# Shaping an antibody against a four helix bundle protein

A phenylalanine on a loop, flanked by charged residues, marks this site on a four helix bundle protein from Alphaproteobacteria. The binder is an antibody Fv whose two chains meet around that ring.

Target: MTLAESCYAFTKPFPREEMFGLTSQIRRAAASVAANIAEGHGRESTVSFVHFLRIAQGSLKELETHLLPSGRVGLTQPEPLNAIVKRCESVGRQLRALIRSLQRRVEIEKGSR

Starting design: VH: QVQLVQSGAEVKKPGSSVKVSCKASGGTSNNYFVSWVRQAPGQGLEWMGWIDTFDGETNYAQKFQGRVIITADESSNTAYMELNSLKSEDTAVYYCAKIYHSKYKPSTGGYYVFPDIWGQGTMVTVSS VL: DIVLTQTPLSLPVSLGDQASISCRSSQSLLYRYGGSYLHWYLQKPGQSPKLLIYKISDRASGVPDRFSGSGSGTDFTLKISRVEAEDLGVYFCSQLSRDAEFTFGAGTKLELK

Co-folded model of the target and the binder:
Amino acid sequence: MTLAESCYAFTKPFPREEMFGLTSQIRRAAASVAANIAEGHGRESTVSFVHFLRIAQGSLKELETHLLPSGRVGLTQPEPLNAIVKRCESVGRQLRALIRSLQRRVEIEKGSR
Amino acid sequence: QVQLVQSGAEVKKPGSSVKVSCKASGGTSNNYFVSWVRQAPGQGLEWMGWIDTFDGETNYAQKFQGRVIITADESSNTAYMELNSLKSEDTAVYYCAKIYHSKYKPSTGGYYVFPDIWGQGTMVTVSS
Amino acid sequence: DIVLTQTPLSLPVSLGDQASISCRSSQSLLYRYGGSYLHWYLQKPGQSPKLLIYKISDRASGVPDRFSGSGSGTDFTLKISRVEAEDLGVYFCSQLSRDAEFTFGAGTKLELK
């Protein structure tokens, strides 16, 4: 189950008034992470790919920022919240590792010797 | 500047359907809500429903539940409102409006929401 | 269901008069992280409604300072300090319900005496 699918399920029981609030913000941020990874993967240059991965990192931080109020205001139980946060942390680690690997490839291609 | 342009006036017979379009222009993202509001001649504003163009989620006024269908086409930045089983009481100007919503601000504890940018209106006349 | 009751329904004025329009909500409007605020619109003859005041008292872009909004709880007021010809039309109050439904008052027609 993707991060976006998990966030949709996580927000589904939220009160309807949150459609303009935290529900919308969580769903949009989660979708943006996936969309920017996919956009970067479709690019021909490694530099362009890294650019979109960094945009995905920003979206992931935005998502984490909206998740915290969900718990504070009682929209969710601690267990579902903690599970989503752990998935965000995992995606964050994968993004950092991928960016680091791609940046090393760019340096090798410039003929650093 | 965002603008909403609606389709032209229509004359319909009772029992038929109408589909009004609302095209957004001016560099807006596809991540917004569109509300539909109607106004019968000499009357006030009556909310019909809204759509989240991001995922197609809708909310309909109970009065129109079962007769109204609101949709959006992301590729053309166009929202649609279809009203079925028309009656003479459905004669009105139909407006679309883009809903503004602020970001959540923890320091103030809230956000605010209102229809901000309105289309020019589409007159729908239902007569035999 | 929330009902917004506007008074008066018709307000005849002379140019230069002060005008005052009331909007009463059937239930107290809530100020939490959901969007339960009162807003005001002006609809000039033959035109679409235009946002005038949002969040009870904040003027929309381009709205002159002769317009002011106030109120709390269930009672809200729109004032025009000096009516000008371009202010003529129908004024509506509006809010978003907890069921994410927009509601409007019946309108107050501001017209020349």

All structures and binding outcomes here are computed predictions, not laboratory measurements. Numbering is sequential along each chain. Binder residues are marked VH or VL, and unmarked residues belong to the target.

## VL A to D at position 100

VL A100, in CDR-L3, rests against R16 and F20. Is aspartate predicted to enhance binding?

Prediction: No, it reduces binding, and the starting design remains the current lead. The aspartate cannot be placed with confidence, so contacts offer no explanation, though a charge beside F20 may be costly.

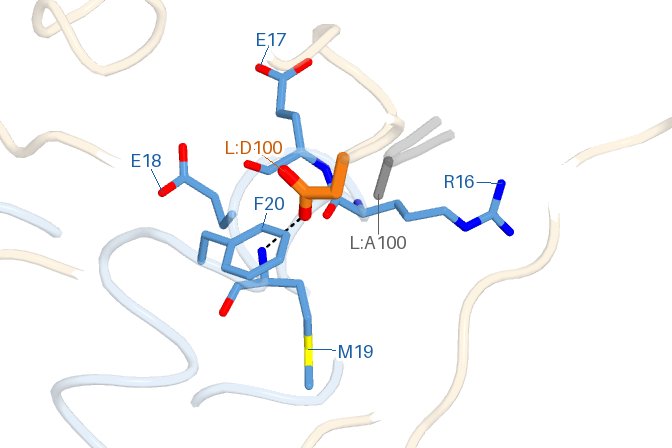
VL A to D at position 100 (old side chain gray, new orange), with target R16, E17, E18, M19 and F20 in blue. In every panel, a dashed line is a polar contact in that particular model; only those that persist from model to model count as bonds in the text.

## VH H to Q at position 101

VH H101, in CDR-H3, hydrogen bonds to the F20 backbone. For predicted binding, is glutamine an upgrade or a downgrade?

Prediction: An upgrade, and this mutant becomes the current lead. Glutamine keeps that bond, leans on F20 and adds hydrogen bonds to S24 and R28, while the VH S102 backbone gains one to Q25. A flexible amide that both donates and accepts probably suits this polar cluster better than a rigid ring.

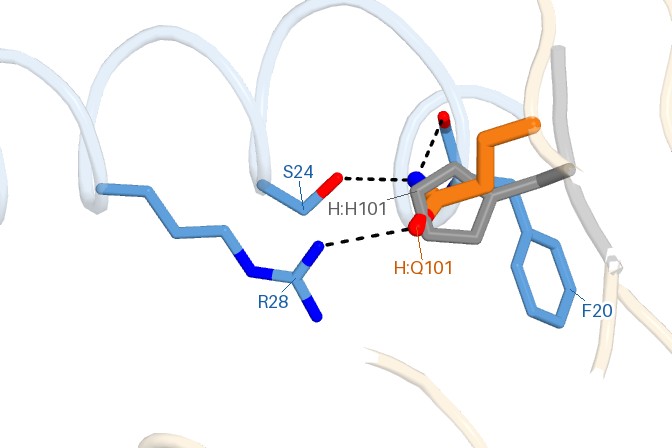
VH H to Q at position 101, with F20, S24 and R28.

## VH F to V at position 33

VH F33, in CDR-H1, spans M19, F20, S24 and R28. Put plainly, is valine expected to help or harm binding?

Prediction: It harms, so phenylalanine stays. Valine reaches only F20, and other contacts lapse, including that of VH I99 with F20. The shorter side chain likely leaves the center underfilled.

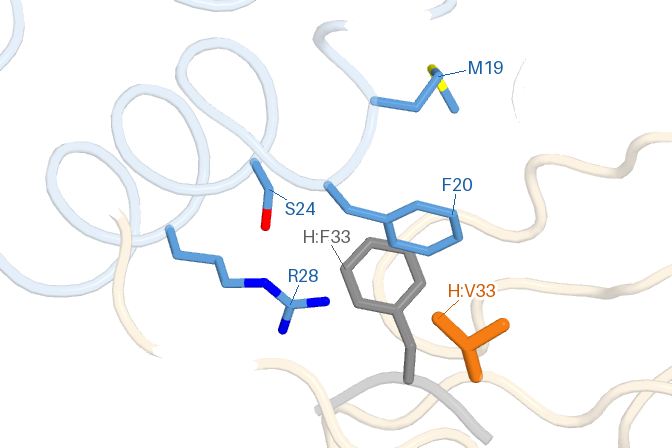
VH F to V at position 33, with M19, F20, S24 and R28.

## VH N to S at position 31 and D to Y at position 52

VH N31, in CDR-H1, touches R28 and bonds to it through the backbone. VH D52, in CDR-H2, forms a salt bridge with the same arginine. Do serine and tyrosine together enhance modelled binding?

Prediction: No, binding is essentially unaltered, and neither is kept. Serine only grazes R28, while tyrosine contacts M19 and S24 and hydrogen bonds to R28 and the S24 backbone. These gains may offset the lost salt bridge and hydrogen bonds, but the two changes cannot be separated.

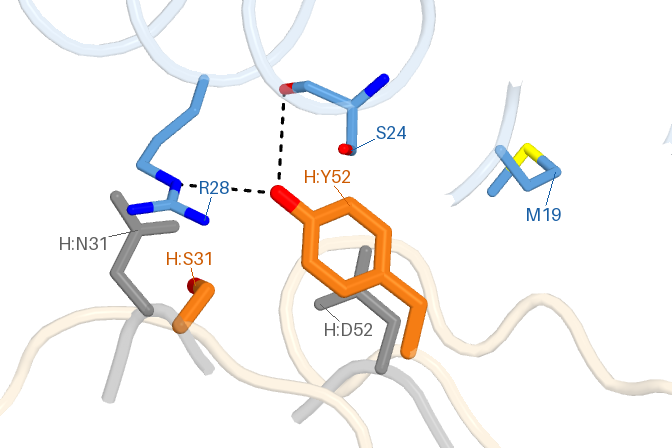
VH N to S at position 31 and D to Y at position 52, with M19, S24 and R28.

## VH Y to K at position 111

VH Y111, in CDR-H3, covers F20 and G21 and hydrogen bonds to the E17 backbone. Is lysine a predicted upgrade or downgrade?

Prediction: A downgrade, and the current lead stands. Lysine still touches F20 and G21, but the E17 bond disappears, as do the bonds from VH Q101 to S24 and R28. A flexible, charged chain may support this patch less well than a ring.

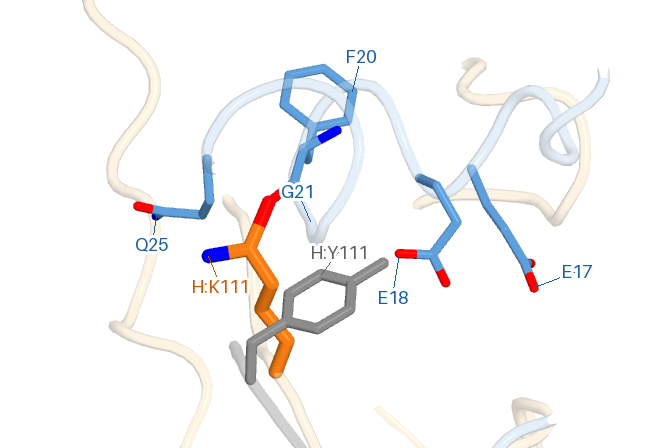
VH Y to K at position 111, with E17, E18, F20, G21 and Q25.

## VH Y to F at position 111 and VL Y to H at position 33

VH Y111 meets E17, F20 and G21, while VL Y33, in CDR-L1, lies against V73. Do phenylalanine and histidine together help or harm computed binding?

Prediction: They help, and both join the current lead. Phenylalanine contacts E18, F20 and G21 without the E17 bond, and histidine finds no lasting partner in this mutant. Some contacts with R28 and Q25 also vanish, so the gain is unexplained and belongs to the pair. Still, the comparison with lysine suggests that the ring at VH 111 matters more than the hydroxyl.

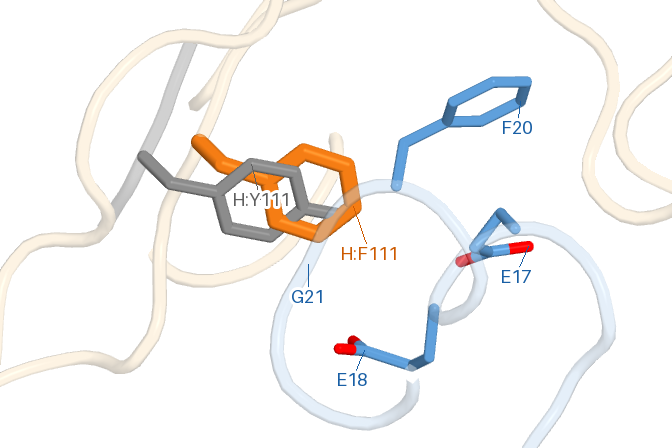
VH Y to F at position 111, with E17, E18, F20 and G21.

## VH Y to W at position 104

VH Y104, in CDR-H3, sits against L22. Is tryptophan expected to enhance binding?

Prediction: No, binding is about the same, so tyrosine stays. Tryptophan hydrogen bonds to E18 and spreads over G21, L22, P69 and V73, while VL R98 loses contact with E17. This patch seems to tolerate extra bulk without rewarding it.

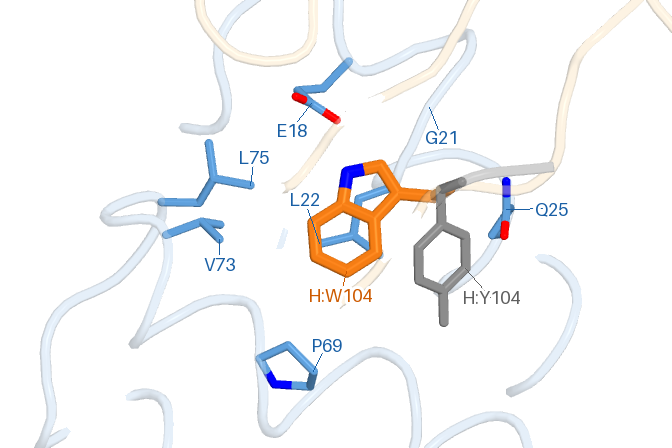
VH Y to W at position 104, with E18, G21, L22, P69 and V73.

## VH N to E at position 31

VH N31 touches R28 and bonds to it through the backbone. For modelled binding, is glutamate an upgrade or a downgrade?

Prediction: Neither; this sideways move is not kept. Glutamate touches R28 but loses the hydrogen bond and forms no salt bridge. A nearby opposite charge is apparently not enough.

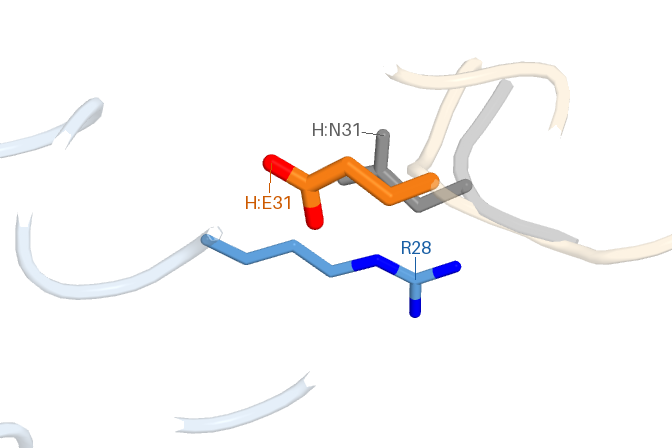
VH N to E at position 31, with R28.

## VH P to K at position 106

The backbone of VH P106, in CDR-H3, hydrogen bonds to R72. Is lysine predicted to help or harm?

Prediction: Neither, really, and proline remains. Lysine makes the same backbone bond, which probably explains why the side chain matters little.

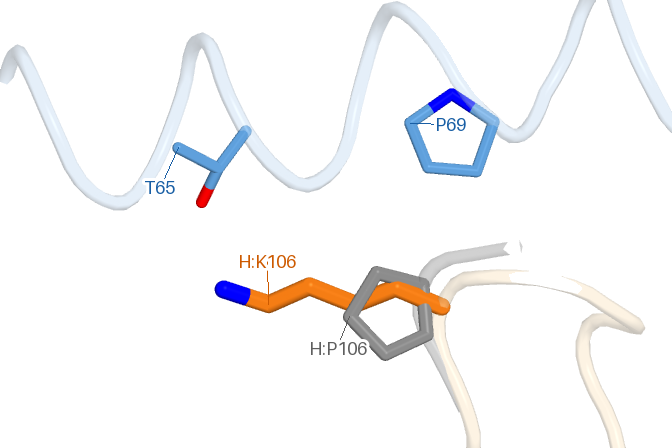
VH P to K at position 106, with T65 and P69.

## VL D to T at position 99

VL D99, in CDR-L3, only brushes R16. Does threonine enhance computed binding?

Prediction: No, binding is much as before, and aspartate stays. Threonine's contact with R16 is equally faint, suggesting that the negative charge contributes little.

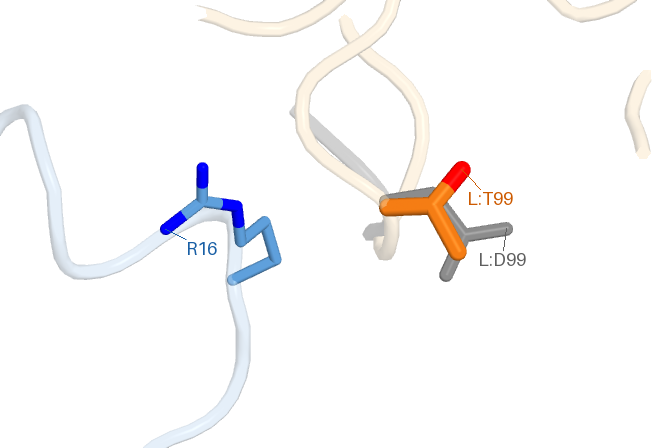
VL D to T at position 99, with R16.

## VH V to I at position 34

VH V34, in CDR-H1, has no consistent target contact. Is isoleucine an expected upgrade or downgrade?

Prediction: Neither; it is a sideways move, and valine stays. Isoleucine also lacks a target partner, which likely explains the result, although VL R32 gains a hydrogen bond to the V73 backbone.

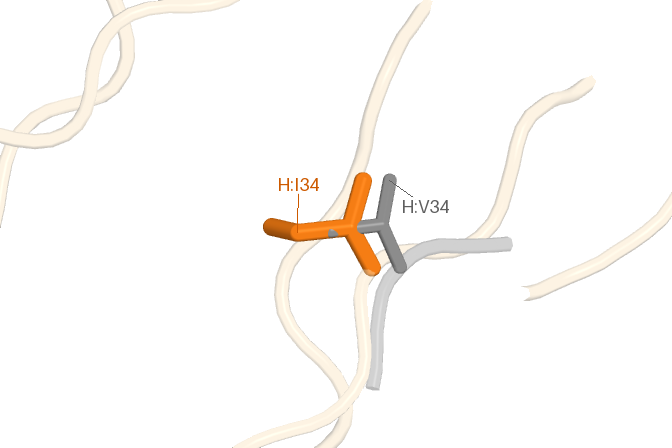
VH V to I at position 34, with no target residue near enough to show.

## VL Y to N at position 31

VL Y31, in CDR-L1, presses against E17. In plain terms, does asparagine help or harm predicted binding?

Prediction: It helps, and this mutant becomes the current lead. Asparagine makes no persistent target contact. However, VH Q101 regains its bond to R28 and the backbones of VH S102 and VH Y104 bond to Q25, while VH N31 loses its bond to R28. Removing the ring may let CDR-H3 settle more closely.

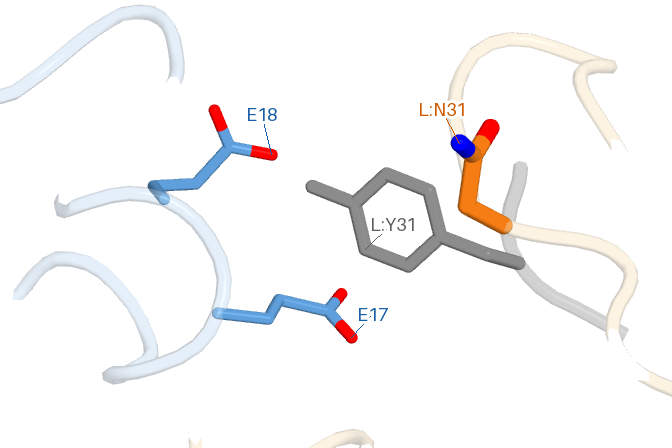
VL Y to N at position 31, with E17 and E18.

## VL A to F at position 100

VL A100 now touches only R16. Is phenylalanine predicted to enhance binding?

Prediction: No, it greatly reduces binding, and alanine stays. The ring contacts everything from R16 to F20, but VH F111 leaves F20, and backbone bonds from VL R98 to E17 and VH Y104 to Q25 break. It probably wedges its neighbors away. Together with the aspartate mutant, this suggests a place for a small, uncharged residue.

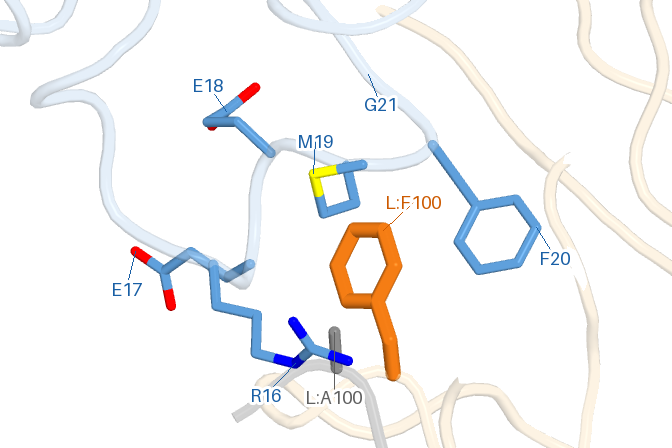
VL A to F at position 100, with R16 through G21.

## VL R to S at position 32

VL R32, in CDR-L1, forms a salt bridge with E17, bonds to the V73 backbone and lies along V73 and L75. For computed binding, is serine an upgrade or a downgrade?

Prediction: A downgrade, so arginine remains. Serine hydrogen bonds to E17 but gives up the salt bridge and the contacts with V73 and L75. Arginine's combination of charge and reach likely makes the difference.

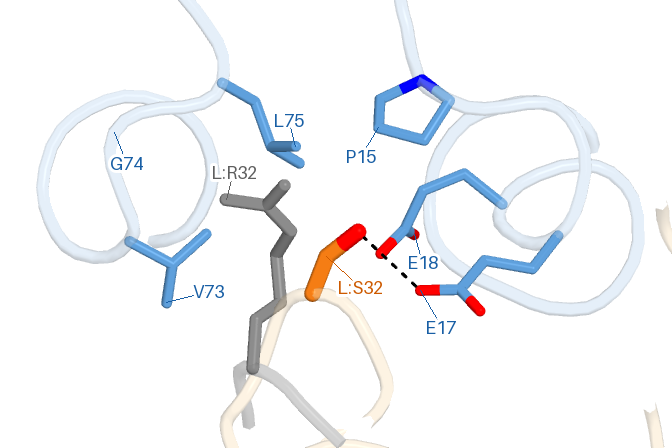
VL R to S at position 32, with E17, E18, V73 and L75.

## What the predictions favor

Best design: VH: QVQLVQSGAEVKKPGSSVKVSCKASGGTSNNYFVSWVRQAPGQGLEWMGWIDTFDGETNYAQKFQGRVIITADESSNTAYMELNSLKSEDTAVYYCAKIYQSKYKPSTGGFYVFPDIWGQGTMVTVSS VL: DIVLTQTPLSLPVSLGDQASISCRSSQSLLNRHGGSYLHWYLQKPGQSPKLLIYKISDRASGVPDRFSGSGSGTDFTLKISRVEAEDLGVYFCSQLSRDAEFTFGAGTKLELK

It carries VH H to Q at position 101 and Y to F at position 111, plus VL Y to N at position 31 and Y to H at position 33. Its predicted binding is far better than the starting design's, with moderate confidence in the interface. In this complex, VL H33 does engage the target, bonding to E18 and touching L22 and V73.

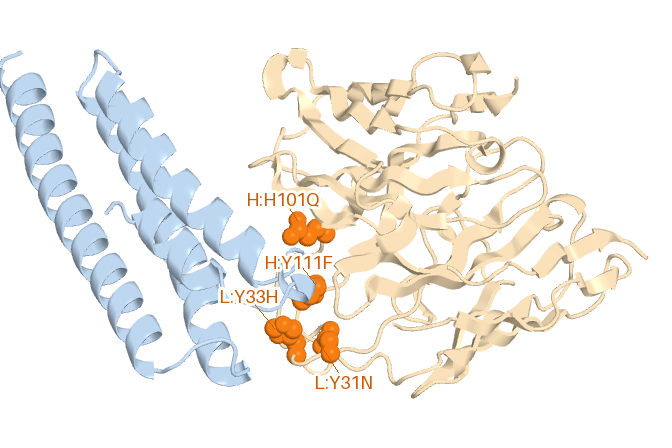
The final complex, with the target pale blue, the binder pale orange and changed side chains as orange spheres.

The predictions favor a hydrophobic enclosure for F20, built from VH F33, VH W50, VH I99, VH F111, VH V113, VL L96 and VL F102. Beside it, they prefer an amide at VH 101 for S24 and R28, and a long, positive side chain at VL 32 for E17. Salt bridges from VH D52 to R28, VH D55 to R27, VH K103 to E62 and VL R98 to E17 complete the rim, though none is tested alone.

They disfavor trading the ring at VH 33 for valine or that at VH 111 for lysine, keeping tyrosine over asparagine at VL 31, and putting bulk or negative charge at VL 100. Above all, they favor a snug fit around F20 over simply adding contacts.